Side Chains at the Interface Between a Nanobody and a DUF1878 Family Protein

The starting design is a 126-residue nanobody that rests all three of its binding loops, CDR1 to CDR3, against the helices of its target, a DUF1878 family protein. Every structure and binding outcome here is computed rather than measured.

Target sequence: MVNTLESLTEPLIRIRLELLYTELLECHPEYNQLSAETDQYFKTLRDALPDQLQHTVFLYEDAQFSLQSILERSIYIQGFKDALQLFSELQNSSI

Starting design: QVQLVESGGGLVQAGDSLRLSCAASGRAFGRHNMGWFRQALGKEREFVAVINGRTGSTYYTDSVKGRFTISRDNAKNTVYLQMNSLKPEDTAVYYCARIGGLGGYRSHRQEAVDYWGQGTQVTVSS

Structure prediction before any mutation:
């Protein structure tokens, strides 16, 4: 049941998250500034490391992206579930 | 929608160079990681190269490291694969790939790809 529901909603969640990222970059100055600073700090550190560590640097960067992807999807789904529960509780308490 | 169109494949001799291009259309080239995979006749599709969309960091499969270079031009929404010192074992259909943000798969895994190109044939004769 849970896995089936997630499979049906997966394509929609992807589109919604992509739109949210665009909005953060365009409309959230604090996020935009921190993102740019983070990228610059990372490039500085990466470029100072010897060639034998460049493989590990890429894998670290890529793993951090994967962790973020898992977390943000889980948060999005949980928010949706919480909203459904709230509406259910409000309907049951009406009258 | 996203479309990926590869070009630049062909028949060459061992030791030659080729440059593949991948033009992306649609709304989502941006900051996505982009990569190249290849599939030789009778074999499974395998990772070749990936470039990070934010930082430009690159990662290559061992058999092409030092010979192939992935690059991107965000103004043209295009990813390139420069292939030098080509060998007969490089013969394959080469696929451009956009790496999706879902599932938590690593960018060098085909499970991380959300859009594939149609492929371009590269044939290296000895």
């Amino acid at each position: 049941m849970v896995n089936t529901l997630e499979s049906l909603t997966e394509p929609l969640i992807r589109i919604r998250l992509e739109l949210l990222y665009t909005e953060l970059l365009e409309c959230h100055p604090e996020y935009n500034q921190l993102s740019a600073e983070t990228d610059q700090y990372f490039k500085t550190l990466r470029d100072a490391l010897p060639d034998q560590l460049q493989h590990t640097v890429f894998l670290y960067e890529d793993a951090q992206f994967s962790l973020q992807s898992i977390l943000e999807r889980s948060i999005y789904i949980q928010g949706f579930k919480d909203a459904l529960q709230l509406f259910s509780e409000l309907q049951n308490s009406s009258i | 929608q996203v479309q990926l169109v590869e070009s630049g494949g062909g028949l060459v001799q061992a030791g030659d160079s080729l440059r593949l291009s991948c033009a992306a259309s649609g709304r989502a080239f941006g900051r996505h990681n982009m990569g190249w995979f290849r599939q030789a006749l009778g074999k499974e599709r395998e990772f070749v190269a990936v470039i990070n969309g934010r930082t430009g960091s690159t990662y290559y499969t061992d058999s092409v490291k030092g010979r192939f270079t992935i690059s991107r031009d965000n103004a043209k929404n295009t990813v390139y694969l420069q292939m030098n010192s080509l060998k007969p074992e490089d013969t394959a259909v080469y696929y451009c790939a956009r790496i999706g943000g879902l599932g938590g798969y690593r960018s060098h895994r085909q499970e991380a790809v959300d859009y594939w190109g149609q492929g371009t044939q590269v044939t290296v004769s000895s």

Residues are numbered sequentially along each chain, not by an antibody scheme. In CDR1, binder Arg27 and Arg31 form salt bridges with target Glu18 and Asp39. CDR2 lies against target Arg46, Phe58 and Glu61, while CDR3 reaches target Arg14, Asp62, Ser66 and Ser69. Each candidate carries mutations in the binder and is compared with its parent, the best design so far.

1. S57T alters a CDR2 serine that hydrogen-bonds to target Arg46 and Glu61. The variant is predicted to be about as able to bind as the parent, which is retained. Threonine keeps both bonds and packs against target Arg46, though some CDR3 contacts disappear. Either small hydroxyl side chain seems to serve.

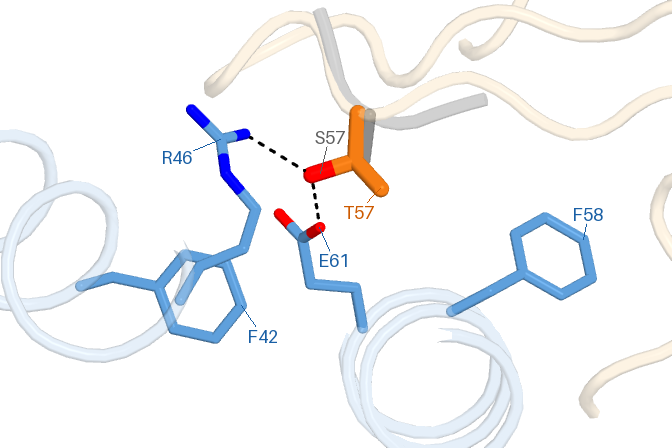
S57T beside target Arg46, Phe58 and Glu61, with the old side chain gray, the new one orange and target residues blue. Throughout, dashed lines are the polar contacts of just the one model drawn; the description keeps to bonds found in a majority of the models.

2. N33R+T55G changes Asn33 in CDR1, which only grazes target Asp62, and Thr55 in CDR2, which contacts target Phe42, Arg46 and Glu61. Should both mutations be made, recognition is expected to continue largely unaltered, so the parent stays. Arg33 forms a salt bridge with target Asp62, while Gly55 keeps only backbone hydrogen bonds. Gains and losses may cancel.

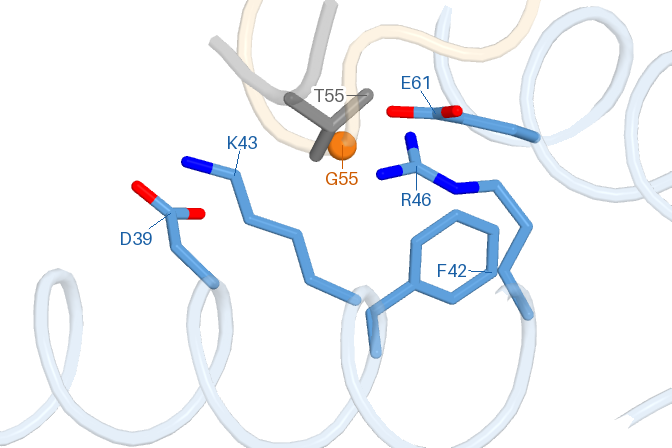
T55G with target Phe42, Arg46 and Glu61.

3. S57W+R98H replaces the serine bonded to target Arg46 and Glu61, and a CDR3 arginine paired with target Glu18. The computation predicts much weaker binding, and the candidate is discarded. No reliable pose emerges, so the new contacts are unknown. Tryptophan may crowd the serine's site, and histidine is a poor substitute in a salt bridge, but their effects cannot be separated.

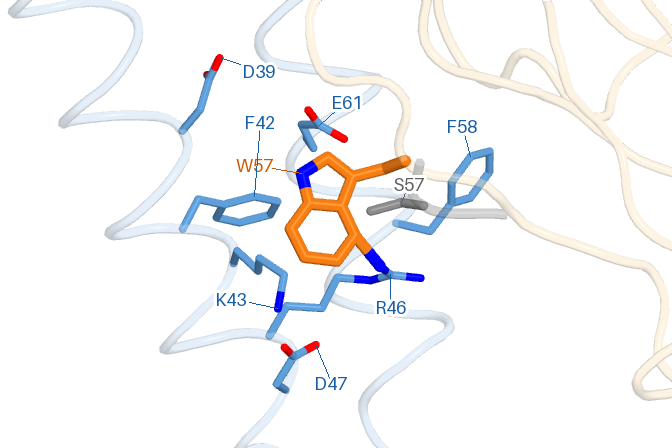
S57W with target Phe42, Arg46, Phe58 and Glu61.

4. G101L+L102F changes two CDR3 neighbors: Gly101, whose backbone bonds to target Ser69, and Leu102, which lies against target Glu10 and Arg14. Predicted binding rises, and this candidate becomes the parent. Leu101 meets target Tyr21 and Phe65, while Phe102 covers target Leu17, Glu18 and Tyr21 and takes over the backbone bond. Burying more nonpolar surface probably outweighs the salt bridges lost by binder Arg31 and Arg98, with the credit belonging to the pair.

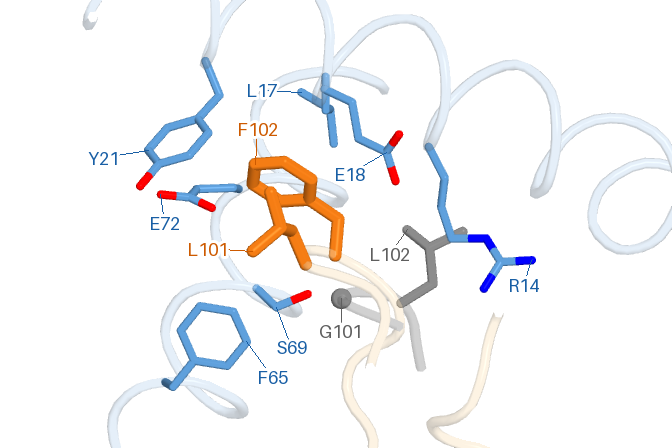
G101L+L102F among target Leu17, Glu18, Tyr21, Phe65 and Ser69.

5. R31I+R106Y+D114W removes three charges. In the parent, Arg31 leans on target Tyr21 and Leu25, Arg106 in CDR3 touches target Ala63, and Asp114 sits near the like charge of target Glu18. Modelled affinity decreases, and the parent is kept. Ile31 preserves the packing, Tyr106 contacts target Leu59, Asp62 and Ala63, and Trp114 reaches target Arg14. These contacts do not readily explain the decline, although removing arginines may be costly on so acidic a surface.

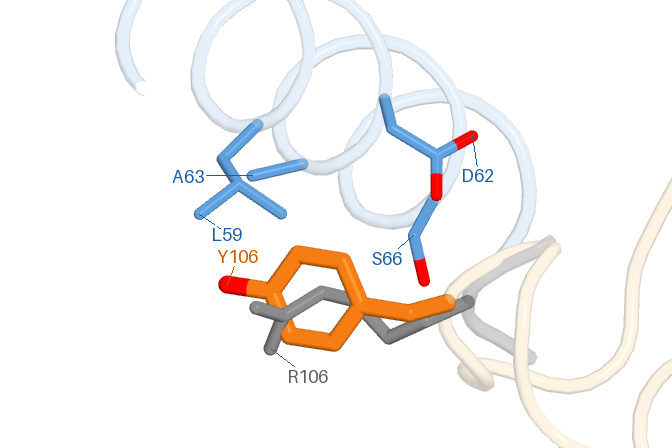
R106Y beside target Leu59, Asp62 and Ala63.

6. T58S+L101E+G104P alters Thr58, at the fringe of the CDR2 contact; Leu101, packed against target Tyr21 and Phe65; and Gly104, whose backbone bonds to target Ser69. The variant is predicted to be less able to bind and is set aside. All three new residues make only glancing contact. A carboxylate probably suits the aromatic patch poorly, and proline, which loses the backbone bond, may constrain the loop.

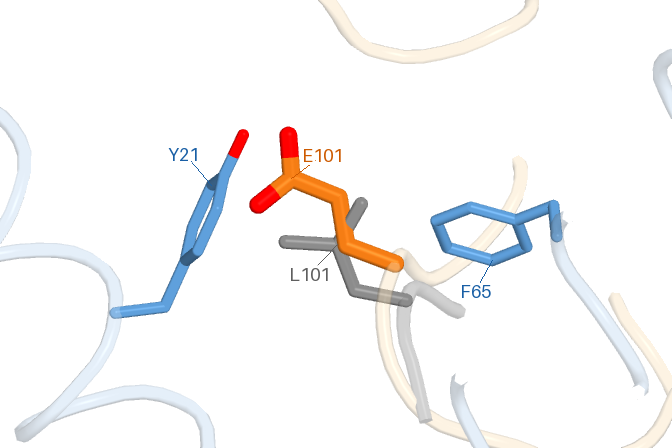
L101E with target Tyr21 and Phe65.

7. T58W enlarges the threonine that just brushes target His55 and Phe58. With this mutation, recognition is expected to remain about the same, and the parent stands. Tryptophan packs against target Gln54 and His55, and binder Arg31 regains its salt bridge. Added contact at this edge apparently contributes little.

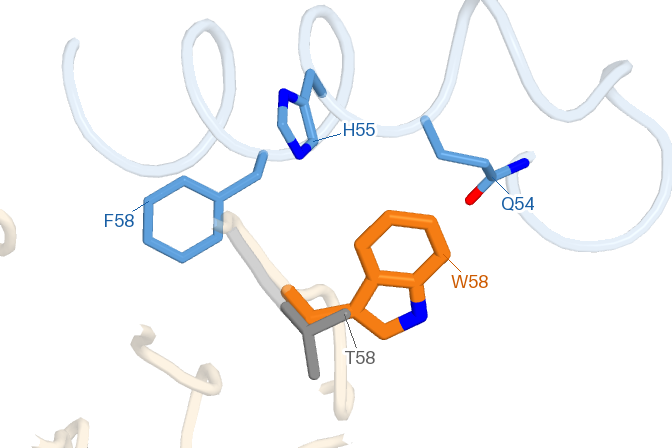
T58W near target Gln54, His55 and Phe58.

8. S107P replaces a CDR3 serine that hydrogen-bonds to target Asp62 through both backbone and side chain. The mutation is computed to weaken binding greatly and is rejected. The binder can no longer be placed with confidence. Proline has neither a hydroxyl nor a backbone NH, so it probably forfeits both bonds and may also distort the loop.

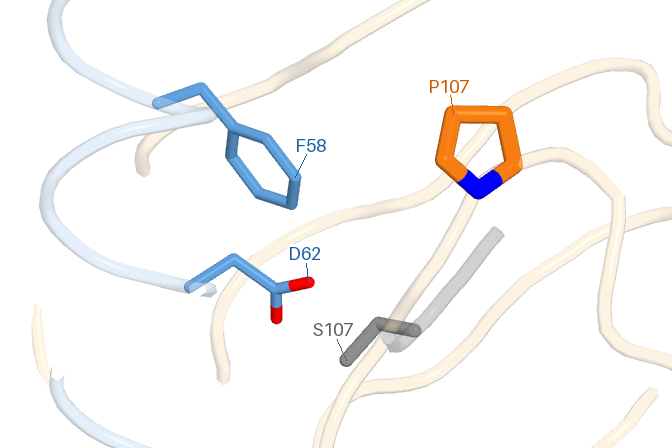
S107P laid onto the parent's pose, with target Phe58 and Asp62.

9. S107V changes the same serine, with its paired bonds to target Asp62. Predicted binding drops, though less than with proline, and the serine stays. Valine retains the backbone bond and packs against target Phe58, Asp62 and Phe65. The extra packing apparently cannot replace a hydroxyl bonded to the carboxylate.

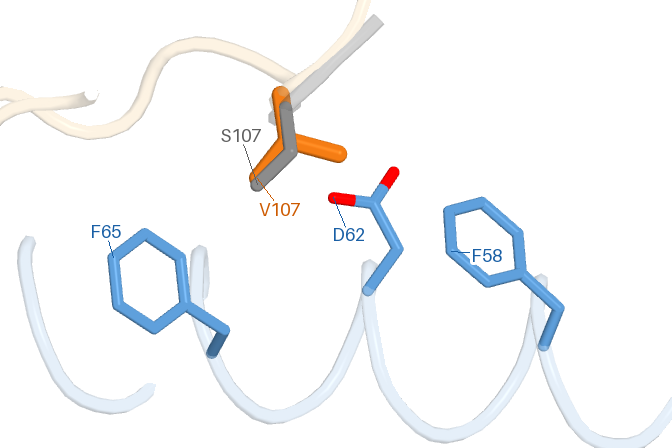
S107V with target Phe58, Asp62 and Phe65.

10. F102L+S107A removes the ring covering target Leu17, Glu18 and Tyr21, together with the hydroxyl bonded to target Asp62. Modelled affinity decreases sharply, and neither mutation is kept. There is no dependable pose to inspect. Weakening two CDR3 anchors at once is a plausible cause, consistent with candidates 4 and 9.

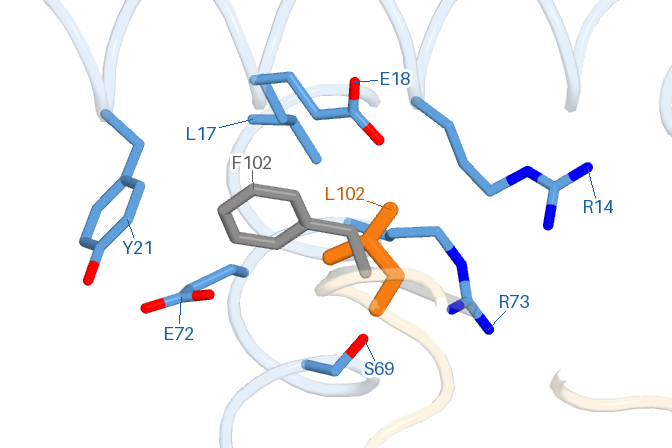
F102L laid onto the parent's pose, with target Leu17, Glu18 and Tyr21.

11. A28L lengthens a CDR1 alanine that has no consistent contact with the target. The variant is predicted to be better able to bind and becomes the parent. Leu28 reaches target Tyr21, which binder Leu101 and Phe102 already touch, and binder Arg98 recovers its salt bridge with target Glu18. This single mutation earns the credit, probably by extending the nonpolar cluster around the tyrosine.

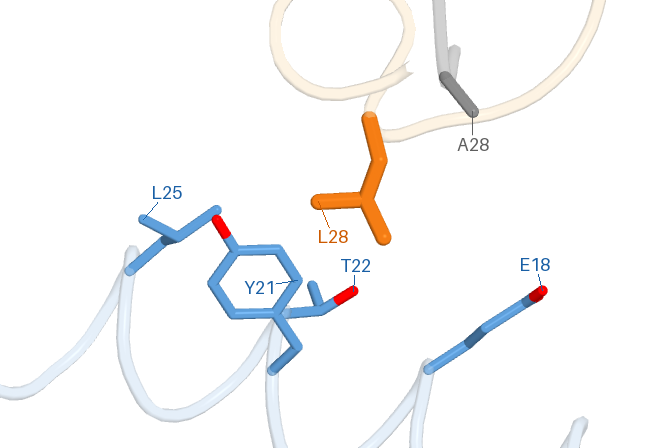
A28L beside target Glu18, Tyr21, Thr22 and Leu25.

12. S57Q+L101I+G104R changes the serine bonded to target Arg46 and Glu61, the leucine on target Tyr21 and Phe65, and the glycine bonded to target Ser69. Should all three be made, recognition is expected to deteriorate severely, so the parent remains. Ile101 keeps the leucine's contacts, but Gln57 trades the serine's bonds for bonds to target Gln54, and Arg104 loses its backbone bond and approaches target Arg73. The lost bonds and charge repulsion are the likelier causes.

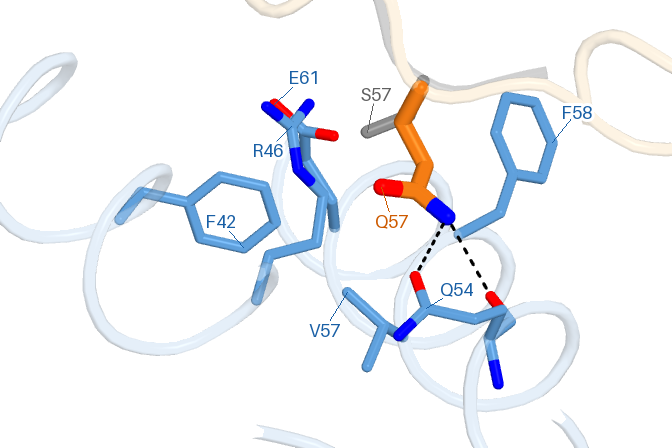
S57Q with target Arg46, Gln54, Phe58 and Glu61.

13. N33S+N52L+Y59D alters the marginal Asn33 and two CDR2 residues: Asn52, hydrogen-bonded to target Glu61, and Tyr59, resting on target His55 and Phe58. The computation predicts stronger binding, and all three pass into the new parent. Ser33 makes no lasting contact, Leu52 fits among target Phe58, Glu61, Asp62 and Phe65, and Asp59 hydrogen-bonds to target His55. Leucine bridging the two phenylalanines is an attractive explanation, but the new polar bond may also contribute.

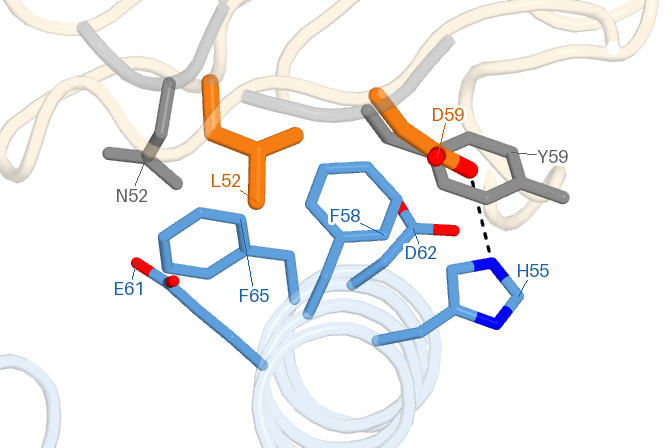
N52L+Y59D with target His55, Phe58, Glu61 and Phe65.

14. S57T+D59Y+F102G changes the serine bonded to target Arg46 and Glu61, the aspartate bonded to target His55, and the ring on target Leu17, Glu18 and Tyr21. Predicted binding drops, and the parent is retained. Thr57 preserves its bonds, Tyr59 packs without a hydrogen bond, and Gly102 offers only a backbone bond to target Ser69. Since S57T is tolerated in candidate 1, the cost probably lies with the other two mutations.

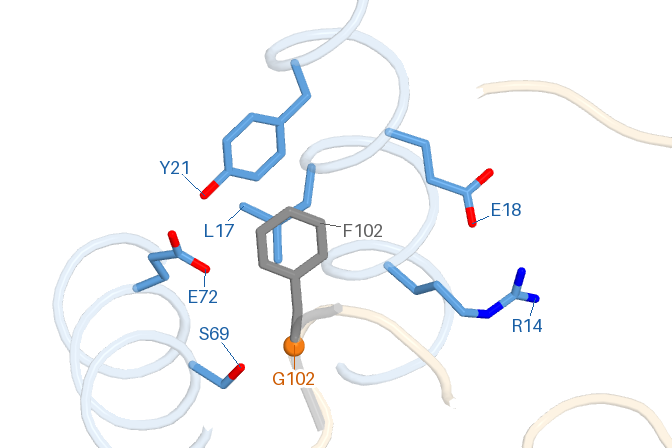
F102G with target Leu17, Glu18, Tyr21 and Ser69.

15. L28I+R106D+D114Y alters Leu28, now against target Glu18, Tyr21 and Thr22; Arg106, which in this parent forms a salt bridge with target Asp62; and Asp114, near target Glu18. Modelled affinity falls far below the parent's, and the candidate is dropped. Ile28 shifts to target Thr22 and Leu25, Asp106 faces target Asp62, and Tyr114 touches target Arg14. Turning a salt bridge into a repulsion is a likely cause, perhaps compounded by lost packing on target Tyr21.

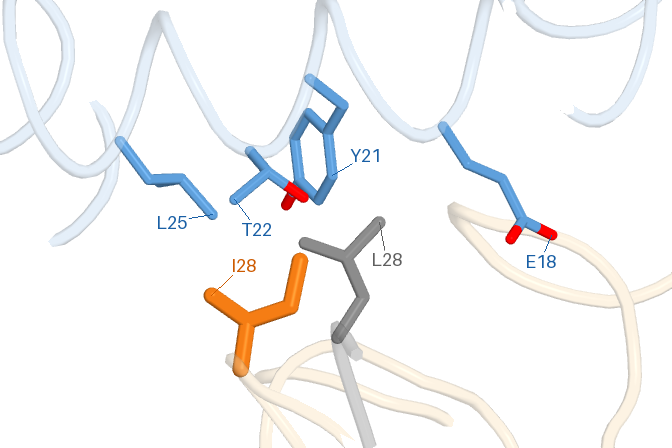
L28I beside target Glu18, Tyr21, Thr22 and Leu25.

16. L52F+Y105N replaces the leucine spanning target Phe58 and Phe65, and a CDR3 tyrosine whose backbone bonds to target Ser66. The variant is predicted to be less able to bind and is not adopted. Asn105 keeps the backbone bond, but Phe52 misses target Phe65, and binder Thr55 loses some packing. The rigid ring may fit less well than leucine, although the pair does not isolate it.

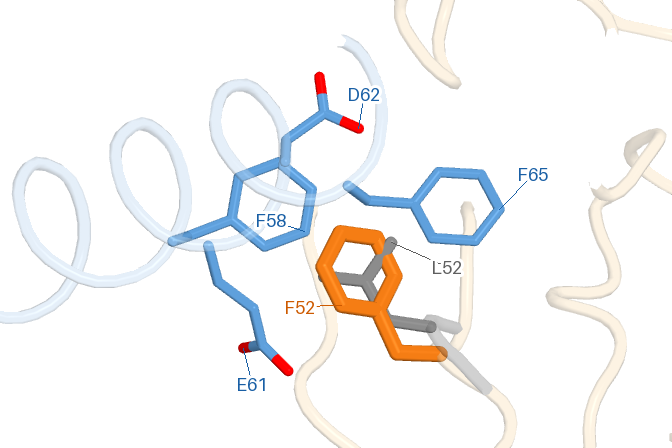
L52F among target Phe58, Glu61, Asp62 and Phe65.

17. G53S+F102E changes a CDR2 glycine that skims target Glu61 and Phe65, and the phenylalanine on target Leu17, Glu18 and Tyr21. With both in place, recognition is expected to deteriorate, so the parent stays. Ser53 remains peripheral, while Glu102 leaves the patch and contacts target Arg14 and Ser69. Loss of the ring's packing is again the probable cost.

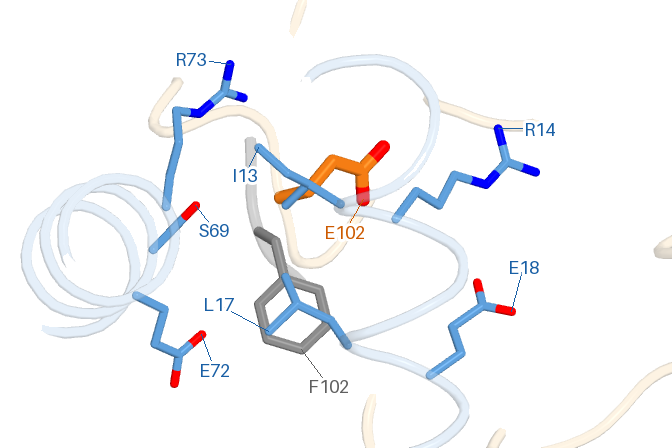
F102E with target Arg14, Leu17, Glu18 and Ser69.

18. Y105L replaces the tyrosine that bonds through its backbone to target Ser66. Binding is computed to be essentially unchanged, and the parent is kept. Leucine makes the same bond, which suggests that the main chain matters more here than the aromatic ring.

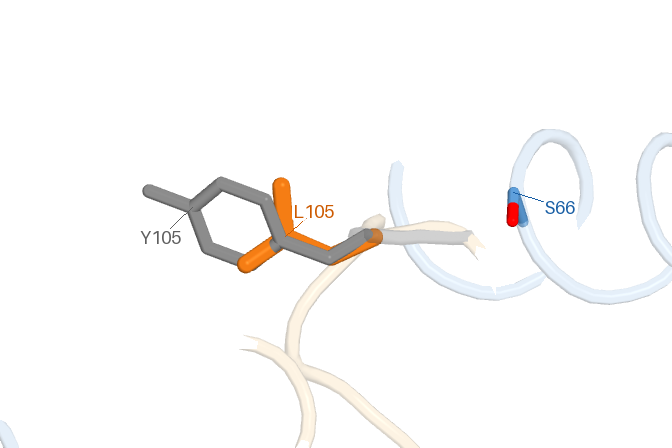
Y105L beside target Ser66.

19. R54I removes a CDR2 arginine that pairs with target Asp39, hydrogen-bonds to target Ser35 and lies against target Phe65. Predicted binding drops, and the arginine is retained. Ile54 merely touches target Asp39, and binder Thr55 and Ser57 lose some packing. A short nonpolar side chain apparently cannot match arginine's reach and charge.

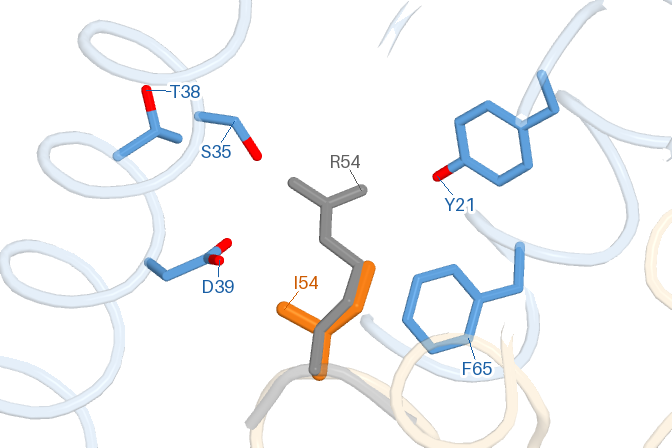
R54I with target Ser35, Asp39 and Phe65.

The best design overall is candidate 13, which carries A28L+N33S+N52L+Y59D+G101L+L102F. It is predicted to bind far better than the starting design, and its interface is modelled with confidence.

Final design: QVQLVESGGGLVQAGDSLRLSCAASGRLFGRHSMGWFRQALGKEREFVAVILGRTGSTDYTDSVKGRFTISRDNAKNTVYLQMNSLKPEDTAVYYCARIGLFGGYRSHRQEAVDYWGQGTQVTVSS

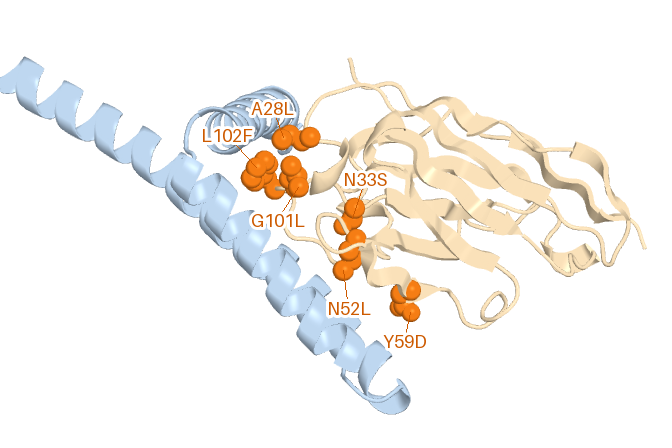
The final complex, with the target pale blue, the binder pale orange and side chains that differ from the start as orange spheres.

Against this target, the predictions favor nonpolar packing in two places. Binder Leu28, Leu101 and Phe102 gather around target Tyr21, while binder Leu52 spans target Phe58 and Phe65, with binder Asp59 bonding to nearby target His55. Of these, only Leu28 shows its benefit in isolation. The predictions also favor keeping the binder's polar anchors: Arg54 for target Asp39, serine or threonine at position 57 for target Arg46 and Glu61, and Arg106 and Ser107 for target Asp62. Binder positions 58 and 105 appear more permissive.

The clearest changes to avoid are those that remove the binder's hydroxyl at 107 or its arginine at 54. Combined mutations also argue against larger side chains at 52 and 57, acidic ones at 101, 102 and 106, loss of the ring at 102, and proline or arginine at 104. In these models, added hydrophobic surface pays when it fits the target's aromatic patches and leaves the polar anchors intact.